# Reading a nanobody interface through paired replacements

The target is UPF0102 protein B0F87_102487, from Gammaproteobacteria.

Target sequence: MLFTKLKTKAAHLLRGESAEEQAHDFLIDKGLKPVCRNFRCKQGELDLIMTDKLTPVIIEVRFRKTDKYGSAVESITRAKQSRIIAATHIYLSSHKTDGPIRFDVVAISGNGNIDWVQNAF

Starting nanobody, numbered sequentially along the chain: EVQLVESGGGLVQPGRSLTLSCAASGSISSNVSDGWYRQAPGKQRELVAAIYGGDTGYADSVKGRFTISRDNAKNSIYLQMNSLRPEDTALYYCARIDFDGVSKLYWGQGTQVTVSS

Co-folded model of the target and the binder:
Amino acid sequence: MLFTKLKTKAAHLLRGESAEEQAHDFLIDKGLKPVCRNFRCKQGELDLIMTDKLTPVIIEVRFRKTDKYGSAVESITRAKQSRIIAATHIYLSSHKTDGPIRFDVVAISGNGNIDWVQNAF
Amino acid sequence: EVQLVESGGGLVQPGRSLTLSCAASGSISSNVSDGWYRQAPGKQRELVAAIYGGDTGYADSVKGRFTISRDNAKNSIYLQMNSLRPEDTALYYCARIDFDGVSKLYWGQGTQVTVSS
Repeated sequence: MLFTKLKTKAAHLLRGESAEEQAHDFLIDKGLKPVCRNFRCKQGELDLIMTDKLTPVIIEVRFRKTDKYGSAVESITRAKQSRIIAATHIYLSSHKTDGPIRFDVVAISGNGNIDWVQNAF
Repeated sequence: EVQLVESGGGLVQPGRSLTLSCAASGSISSNVSDGWYRQAPGKQRELVAAIYGGDTGYADSVKGRFTISRDNAKNSIYLQMNSLRPEDTALYYCARIDFDGVSKLYWGQGTQVTVSS
């Protein structure tokens, strides 16, 4: 388990994989199930859509050049939040769901550190 | 324990106007995003309009004709529909994403709009 997690993280860095791929694999390892990546519409884009048990989770992936102080949530502008919400409305028109829904942020630092904030907004 | 109840649907002639209302009951939340959706027989549900804070968005097919608004004091959401066309015929639903606490999605039961001569 531990060596598998370390190998997976190191392999991503060696392959130069995107922050979205790193976040996706991290969340899979945390037990989330994949639904959709890069859902795009005129109003905006949803980076990752996954489920945590039965709860749909909309995940915004952020890349930070350094692992300095600063909340992953603080980097989400009001304009970006509005676009995420707009894209979520579009997603819901074609994907039947009810009940709980969650909006998370995953921040990936240049050194590979991952900061996962559940219920970010 | 929010309930959304739509009203204001009906039969109207092309070119006329209607105002749909969606009354939200239960706890009052200030951090919500509301939307109007519609579904015509045999078609997929589509987003018509959405509102979050001061930001609004519309489907291309309704831009310039429909206006979404919210009255926070009445906890109500409205859809002003002008210049109605036969292709606007559908069952119209409101929905709310409530961000207070753990986010929840609520749907109304819908109100029928029929545009026919």

Every structure and binding outcome here is a prediction from a modelled interface, not a measurement.

## S33A+K104F

Q: In the binder, CDR1's S33 hydrogen-bonds to target H89, while CDR3's K104 grazes target G99, P100 and I101. What happens when both become nonpolar?

A: Computed binding goes down sharply, and no reliable pose emerges. Alanine lacks serine's hydroxyl, so the missing hydrogen bond may matter, though K104F could contribute.

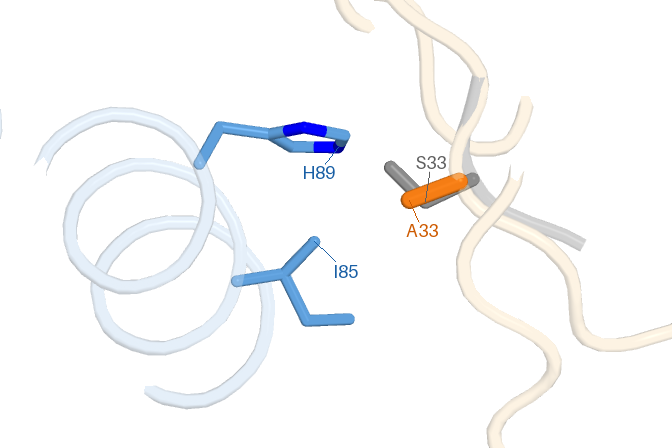
S33A overlaid on the earlier pose, with the old side chain gray, the new one orange, and target I85 and H89 blue. These views use one predicted model apiece and draw its polar contacts as dashes; some don't hold up in repeat predictions, and the text doesn't count them.

## G35D+S103N

Q: Binder G35 brushes target H89. Binder S103 pairs backbone to backbone with target I101 and rests against target I101 and F103. How do larger polar residues fare?

A: The pair is predicted to be very damaging, leaving the binder's placement uncertain. Both sites may be too cramped for the extra atoms.

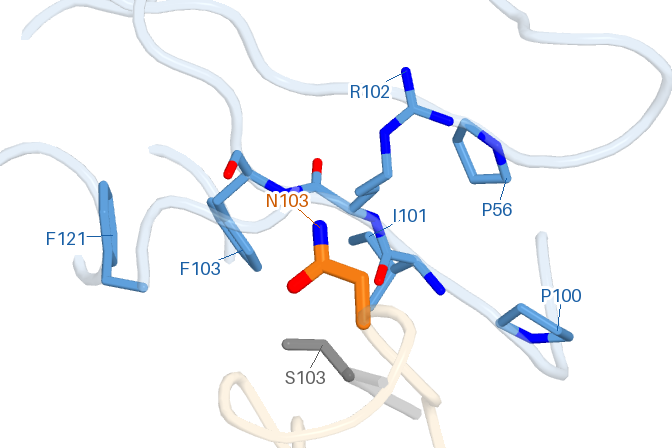
S103N overlaid on the earlier pose, near target I101, F103 and F121.

## Y58F+L105K

Q: Binder Y58 lightly touches target Q43. Binder L105 lies against target L92 and T97 and shares a backbone hydrogen bond with target G99. What follows from removing a hydroxyl and adding a charge?

A: Predicted affinity decreases steeply, with no dependable pose. Lysine probably suits the greasy target L92 poorly, although its effect is not isolated.

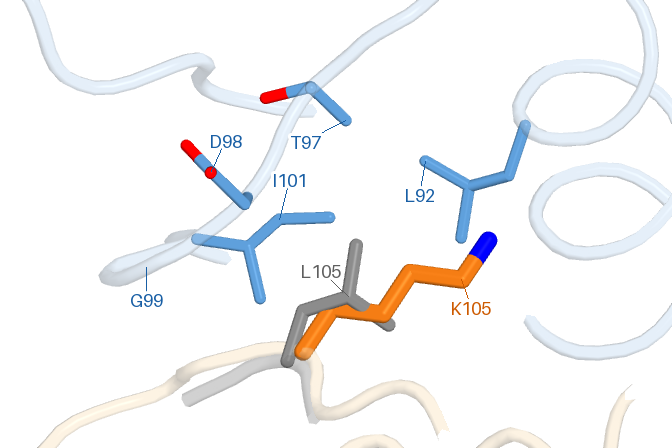
L105K overlaid on the earlier pose, near target L92, T97 and G99.

## S103R+L105Q

Q: Binder S103 and L105 hold the backbone of the target loop at I101 and G99. What do arginine and glutamine do here?

A: Computed binding goes far down, and the complex is poorly defined. Both residues can still form backbone bonds, so the likelier trouble is crowding by arginine or lost leucine packing.

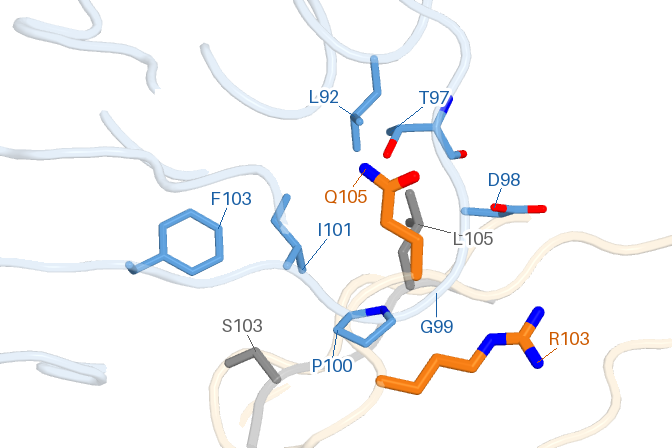
S103R+L105Q overlaid on the earlier pose, near target L92, G99, I101 and F103.

## D34I+I97V

Q: Binder D34 skims target H89, and binder I97 in CDR3 sits against target H89 and F103. What comes of removing the acid and shortening the isoleucine?

A: This mutant is predicted to be severely damaging and has no trustworthy pose. Valine may leave a gap, or isoleucine at 34 may disturb CDR1.

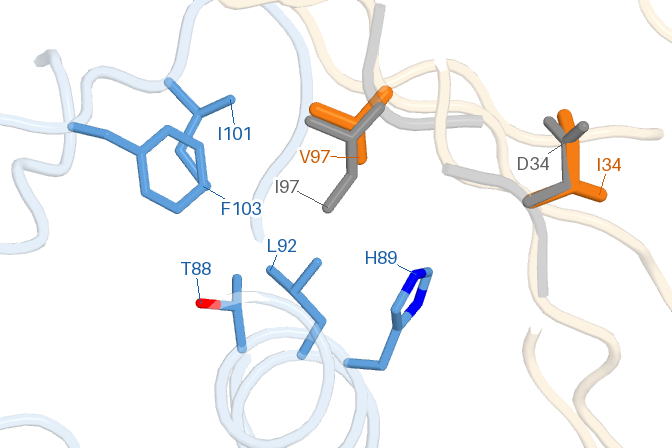
D34I+I97V overlaid on the earlier pose, near target H89, L92 and F103.

## S30T+F99L

Q: Binder S30 has no lasting target contact, whereas binder F99 nestles against target I85, F103 and F121. How do threonine and leucine compare?

A: Predicted affinity increases, and this mutant replaces the start as the running best. Binder T30 still makes no steady contact, and L99 keeps target I85 and F103 but loses F121.

Binder I97 gains packing against target T88 and L92, which may offset both that loss and a new approach between like-charged binder K63 and target K42. Neither replacement can be credited alone.

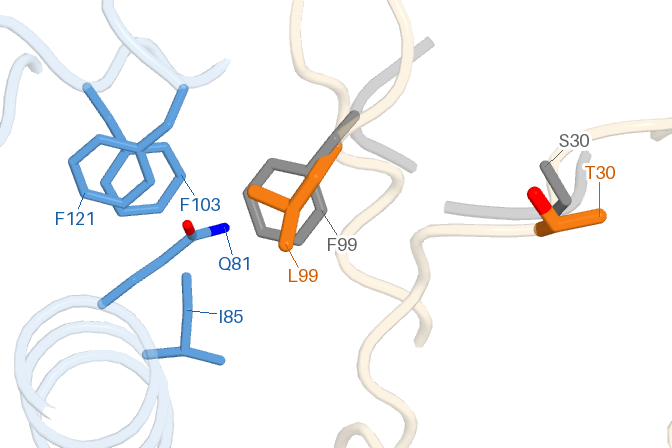
S30T+F99L, with target Q81, I85, F103 and F121.

## S103V+L105Q

Q: In the running best, binder S103 meets target I101 and F103, and binder L105 contacts target L92, T97, G99 and I101. What if the first turns nonpolar and the second polar?

A: Computed binding goes down heavily, and no convincing pose is found. Branched valine may fit badly, or glutamine may weaken the hydrophobic contact.

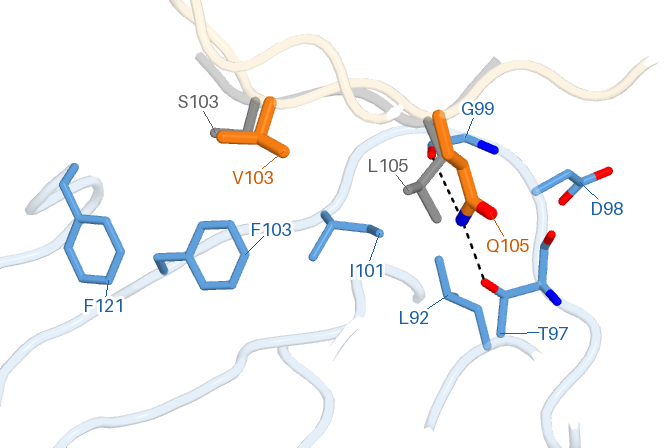
S103V+L105Q, with target L92, T97, I101 and F103.

## G57S+L99F

Q: Binder G57 in CDR2 makes no steady contact, and binder L99 leans on target I85 and F103. What does serine do alongside a return to phenylalanine?

A: The combination is predicted to be strongly advantageous and becomes the running best. Binder S57 grazes target Q43 and A86. Binder F99 reaches target F121 again, and binder S103 gains a hydrogen bond to that residue's backbone. Binder I97 releases target T88 and L92, and binder L105 releases target I101.

The ring plausibly fills the aromatic patch more fully. Yet the start also had F99, so the advantage over it lies with T30, S57 or both, whose sparse contacts do not explain it.

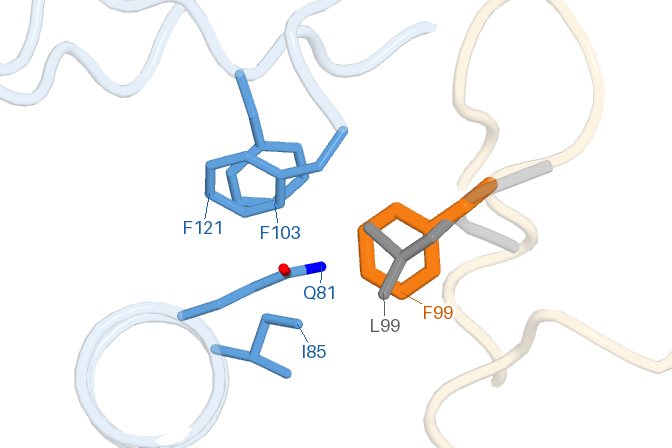
L99F, with target Q81, I85, F103 and F121.

## T30S+Y52F

Q: Binder T30 has no stable partner. Binder Y52 in CDR2 hydrogen-bonds to target Q81 and covers Q81, S82 and I85 on the target helix. Does trimming a methyl and a hydroxyl matter?

A: The pair is predicted to be tolerated, with computed binding about level, so the running best stays. Binder F52 keeps the packing and trades the Q81 bond for contact with target R78, including a backbone hydrogen bond. Binder D55 also forms a salt bridge to R78, while binder S103 loses its bond to target F121. These changes may roughly cancel.

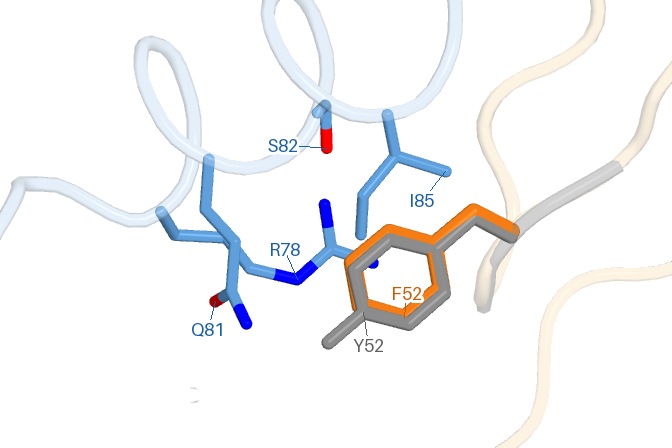
Y52F, with target R78, Q81, S82 and I85.

## I97W+F99N

Q: Binder I97 and F99 together cover target I85, H89, F103 and F121. What if the first grows and the second becomes small and polar?

A: Predicted affinity decreases greatly, without a credible pose. Tryptophan may overfill its space, while asparagine is a poor chemical match for the hydrophobic patch.

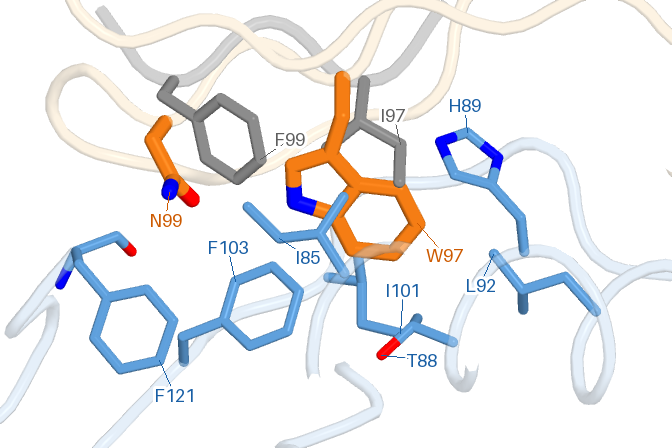
I97W+F99N, with target I85, H89, F103 and F121.

## Y52W+I97R

Q: Binder Y52 lies along target Q81, S82 and I85, and binder I97 abuts target H89 and F103. How do two bigger side chains fare?

A: They are predicted to be highly damaging, and the pose is unresolved. Burying arginine's charge is a plausible cost, though the wider ring at 52 could also interfere.

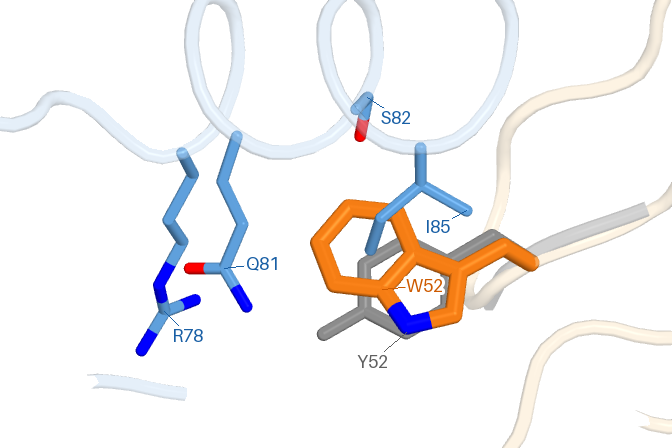
Y52W overlaid on the earlier pose, near target Q81, S82 and I85.

## S33R+K104R

Q: Binder S33 hydrogen-bonds to target H89, and binder K104 now rests on target G99. What does arginine do at both?

A: Computed binding goes down sharply as the pose shifts. Binder R33 meets target I85 instead of bonding to H89, and binder R104 touches target G99 and P100.

Binder Y37 loses both hydrogen bonds to target H89 and its contact with S93. New packing by binder Y37, L47 and A95, on target I90, Q43 and H89 respectively, apparently cannot compensate. The long R33 may push the binder out of register.

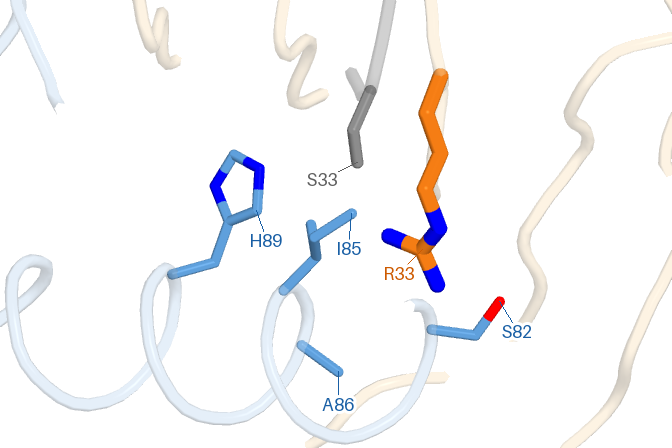
S33R, with target S82, I85, A86 and H89.

## S33G+D34Y

Q: Binder S33 bonds to target H89, which binder D34 only brushes. What happens with glycine and tyrosine?

A: Predicted affinity decreases markedly, and no reliable placement remains. Like alanine and arginine, glycine removes the short hydroxyl at 33, a possible shared cause. Tyrosine's bulk may add strain.

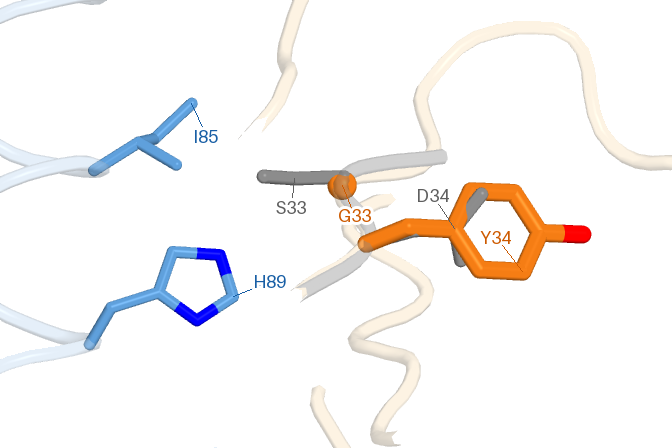
S33G+D34Y overlaid on the earlier pose, near target I85 and H89.

## D34E+G35R

Q: Binder D34 and G35 both make glancing contact with target H89. What is the effect of lengthening them?

A: The mutant is predicted to be very damaging, with no well-defined complex. As with aspartate earlier, position 35 may lack room for the side chain, although neither replacement was tested alone.

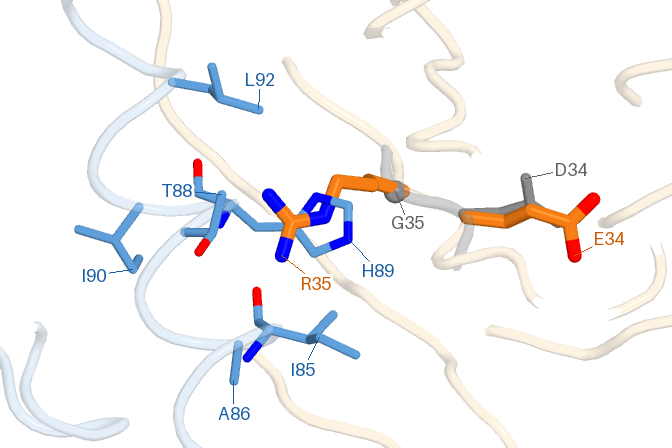
D34E+G35R overlaid on the earlier pose, near target I85, H89 and L92.

## D55T+L105Q

Q: Binder D55 hydrogen-bonds to target S82, while binder L105 engages target L92, T97 and G99. What do threonine and glutamine change?

A: Computed binding goes far down. Binder T55 scarcely reaches target S82. Binder Q105 hydrogen-bonds to target T97 but gives up leucine's packing and backbone bond. Binder S103 and W107 lose their bonds to target F121 and T97, though binder I97 gains target L92. One new polar bond seems too little for these losses.

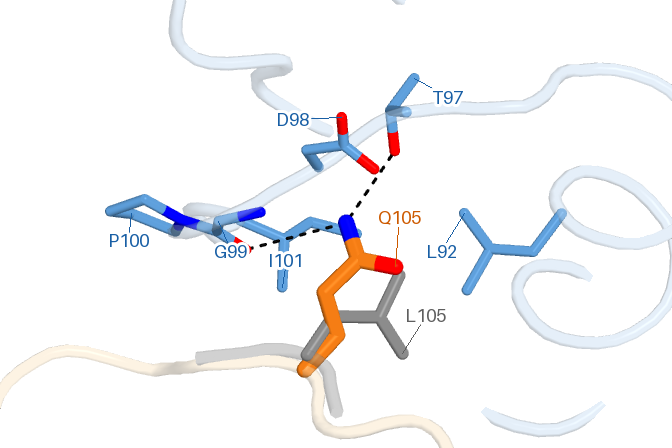
L105Q, with target L92, T97 and G99.

## I97W+S103M

Q: Binder I97 touches target H89 and F103, and binder S103 contacts target I101, F103 and F121. How does extra hydrophobic bulk fare?

A: Predicted affinity decreases steeply, and the pose is uncertain. Both larger side chains may compete for limited space around target F103.

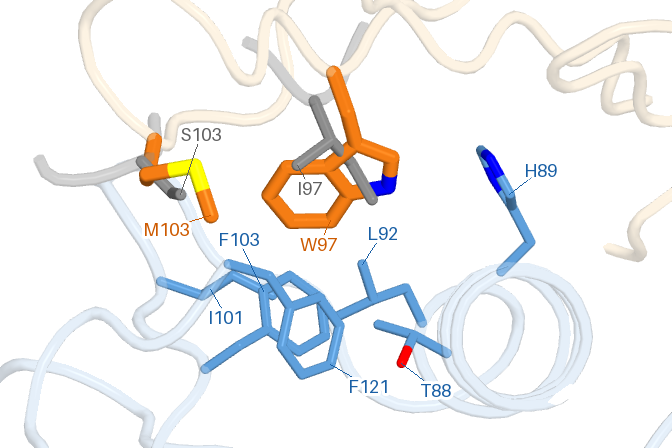
I97W+S103M, with target H89, I101, F103 and F121.

## V102T+L105T

Q: Binder V102 grazes target N119, and binder L105 spans target L92, T97 and G99. What does threonine do at each?

A: The pair is predicted to be strongly damaging. Binder T102 still just reaches target N119. Binder T105 bonds to the backbone of target G99 and touches I101, but leaves L92 and T97. Although binder W107 picks up target L92, the lost leucine packing is the likelier cause.

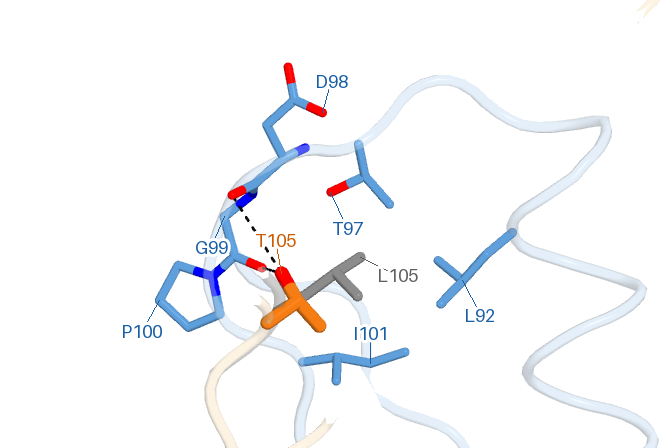
L105T, with target L92, T97, G99 and I101.

## The overall best: S30T+G57S

The best design differs from the start by S30T+G57S, position 99 having returned to phenylalanine. Its predicted affinity is far higher, and its interface is modelled with confidence.

Final sequence: EVQLVESGGGLVQPGRSLTLSCAASGSISTNVSDGWYRQAPGKQRELVAAIYGGDTSYADSVKGRFTISRDNAKNSIYLQMNSLRPEDTALYYCARIDFDGVSKLYWGQGTQVTVSS

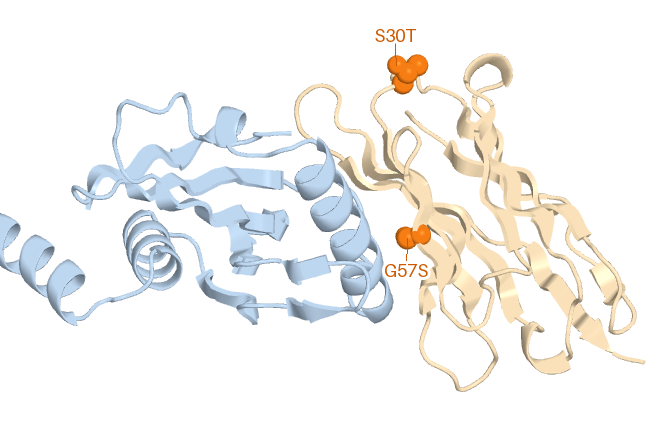
The final complex, with the target pale blue, the binder pale orange, and binder T30 and S57 as orange spheres.

## What this target wants

The predictions favor a close fit around the target helix at H89, with hydrogen bonds from binder S33 and Y37 and nonpolar packing from L47, A50 and I97. Further along that helix, tyrosine or phenylalanine suits binder position 52, and binder D55 bonds to target S82. Binder D60 adds a salt bridge to target K42.

In CDR3, they favor aromatic F99 against target I85, F103 and F121, with small S103 and hydrophobic L105 pairing with the target loop's backbone. Binder T30 and S57 are favored together, for unclear reasons.

Because replacements came in pairs, individual blame is tentative. Still, the predictions argue against removing the binder's hydroxyl at 33, adding bulk or charge at 35, 97 or 103, and placing polar side chains at 99 or 105.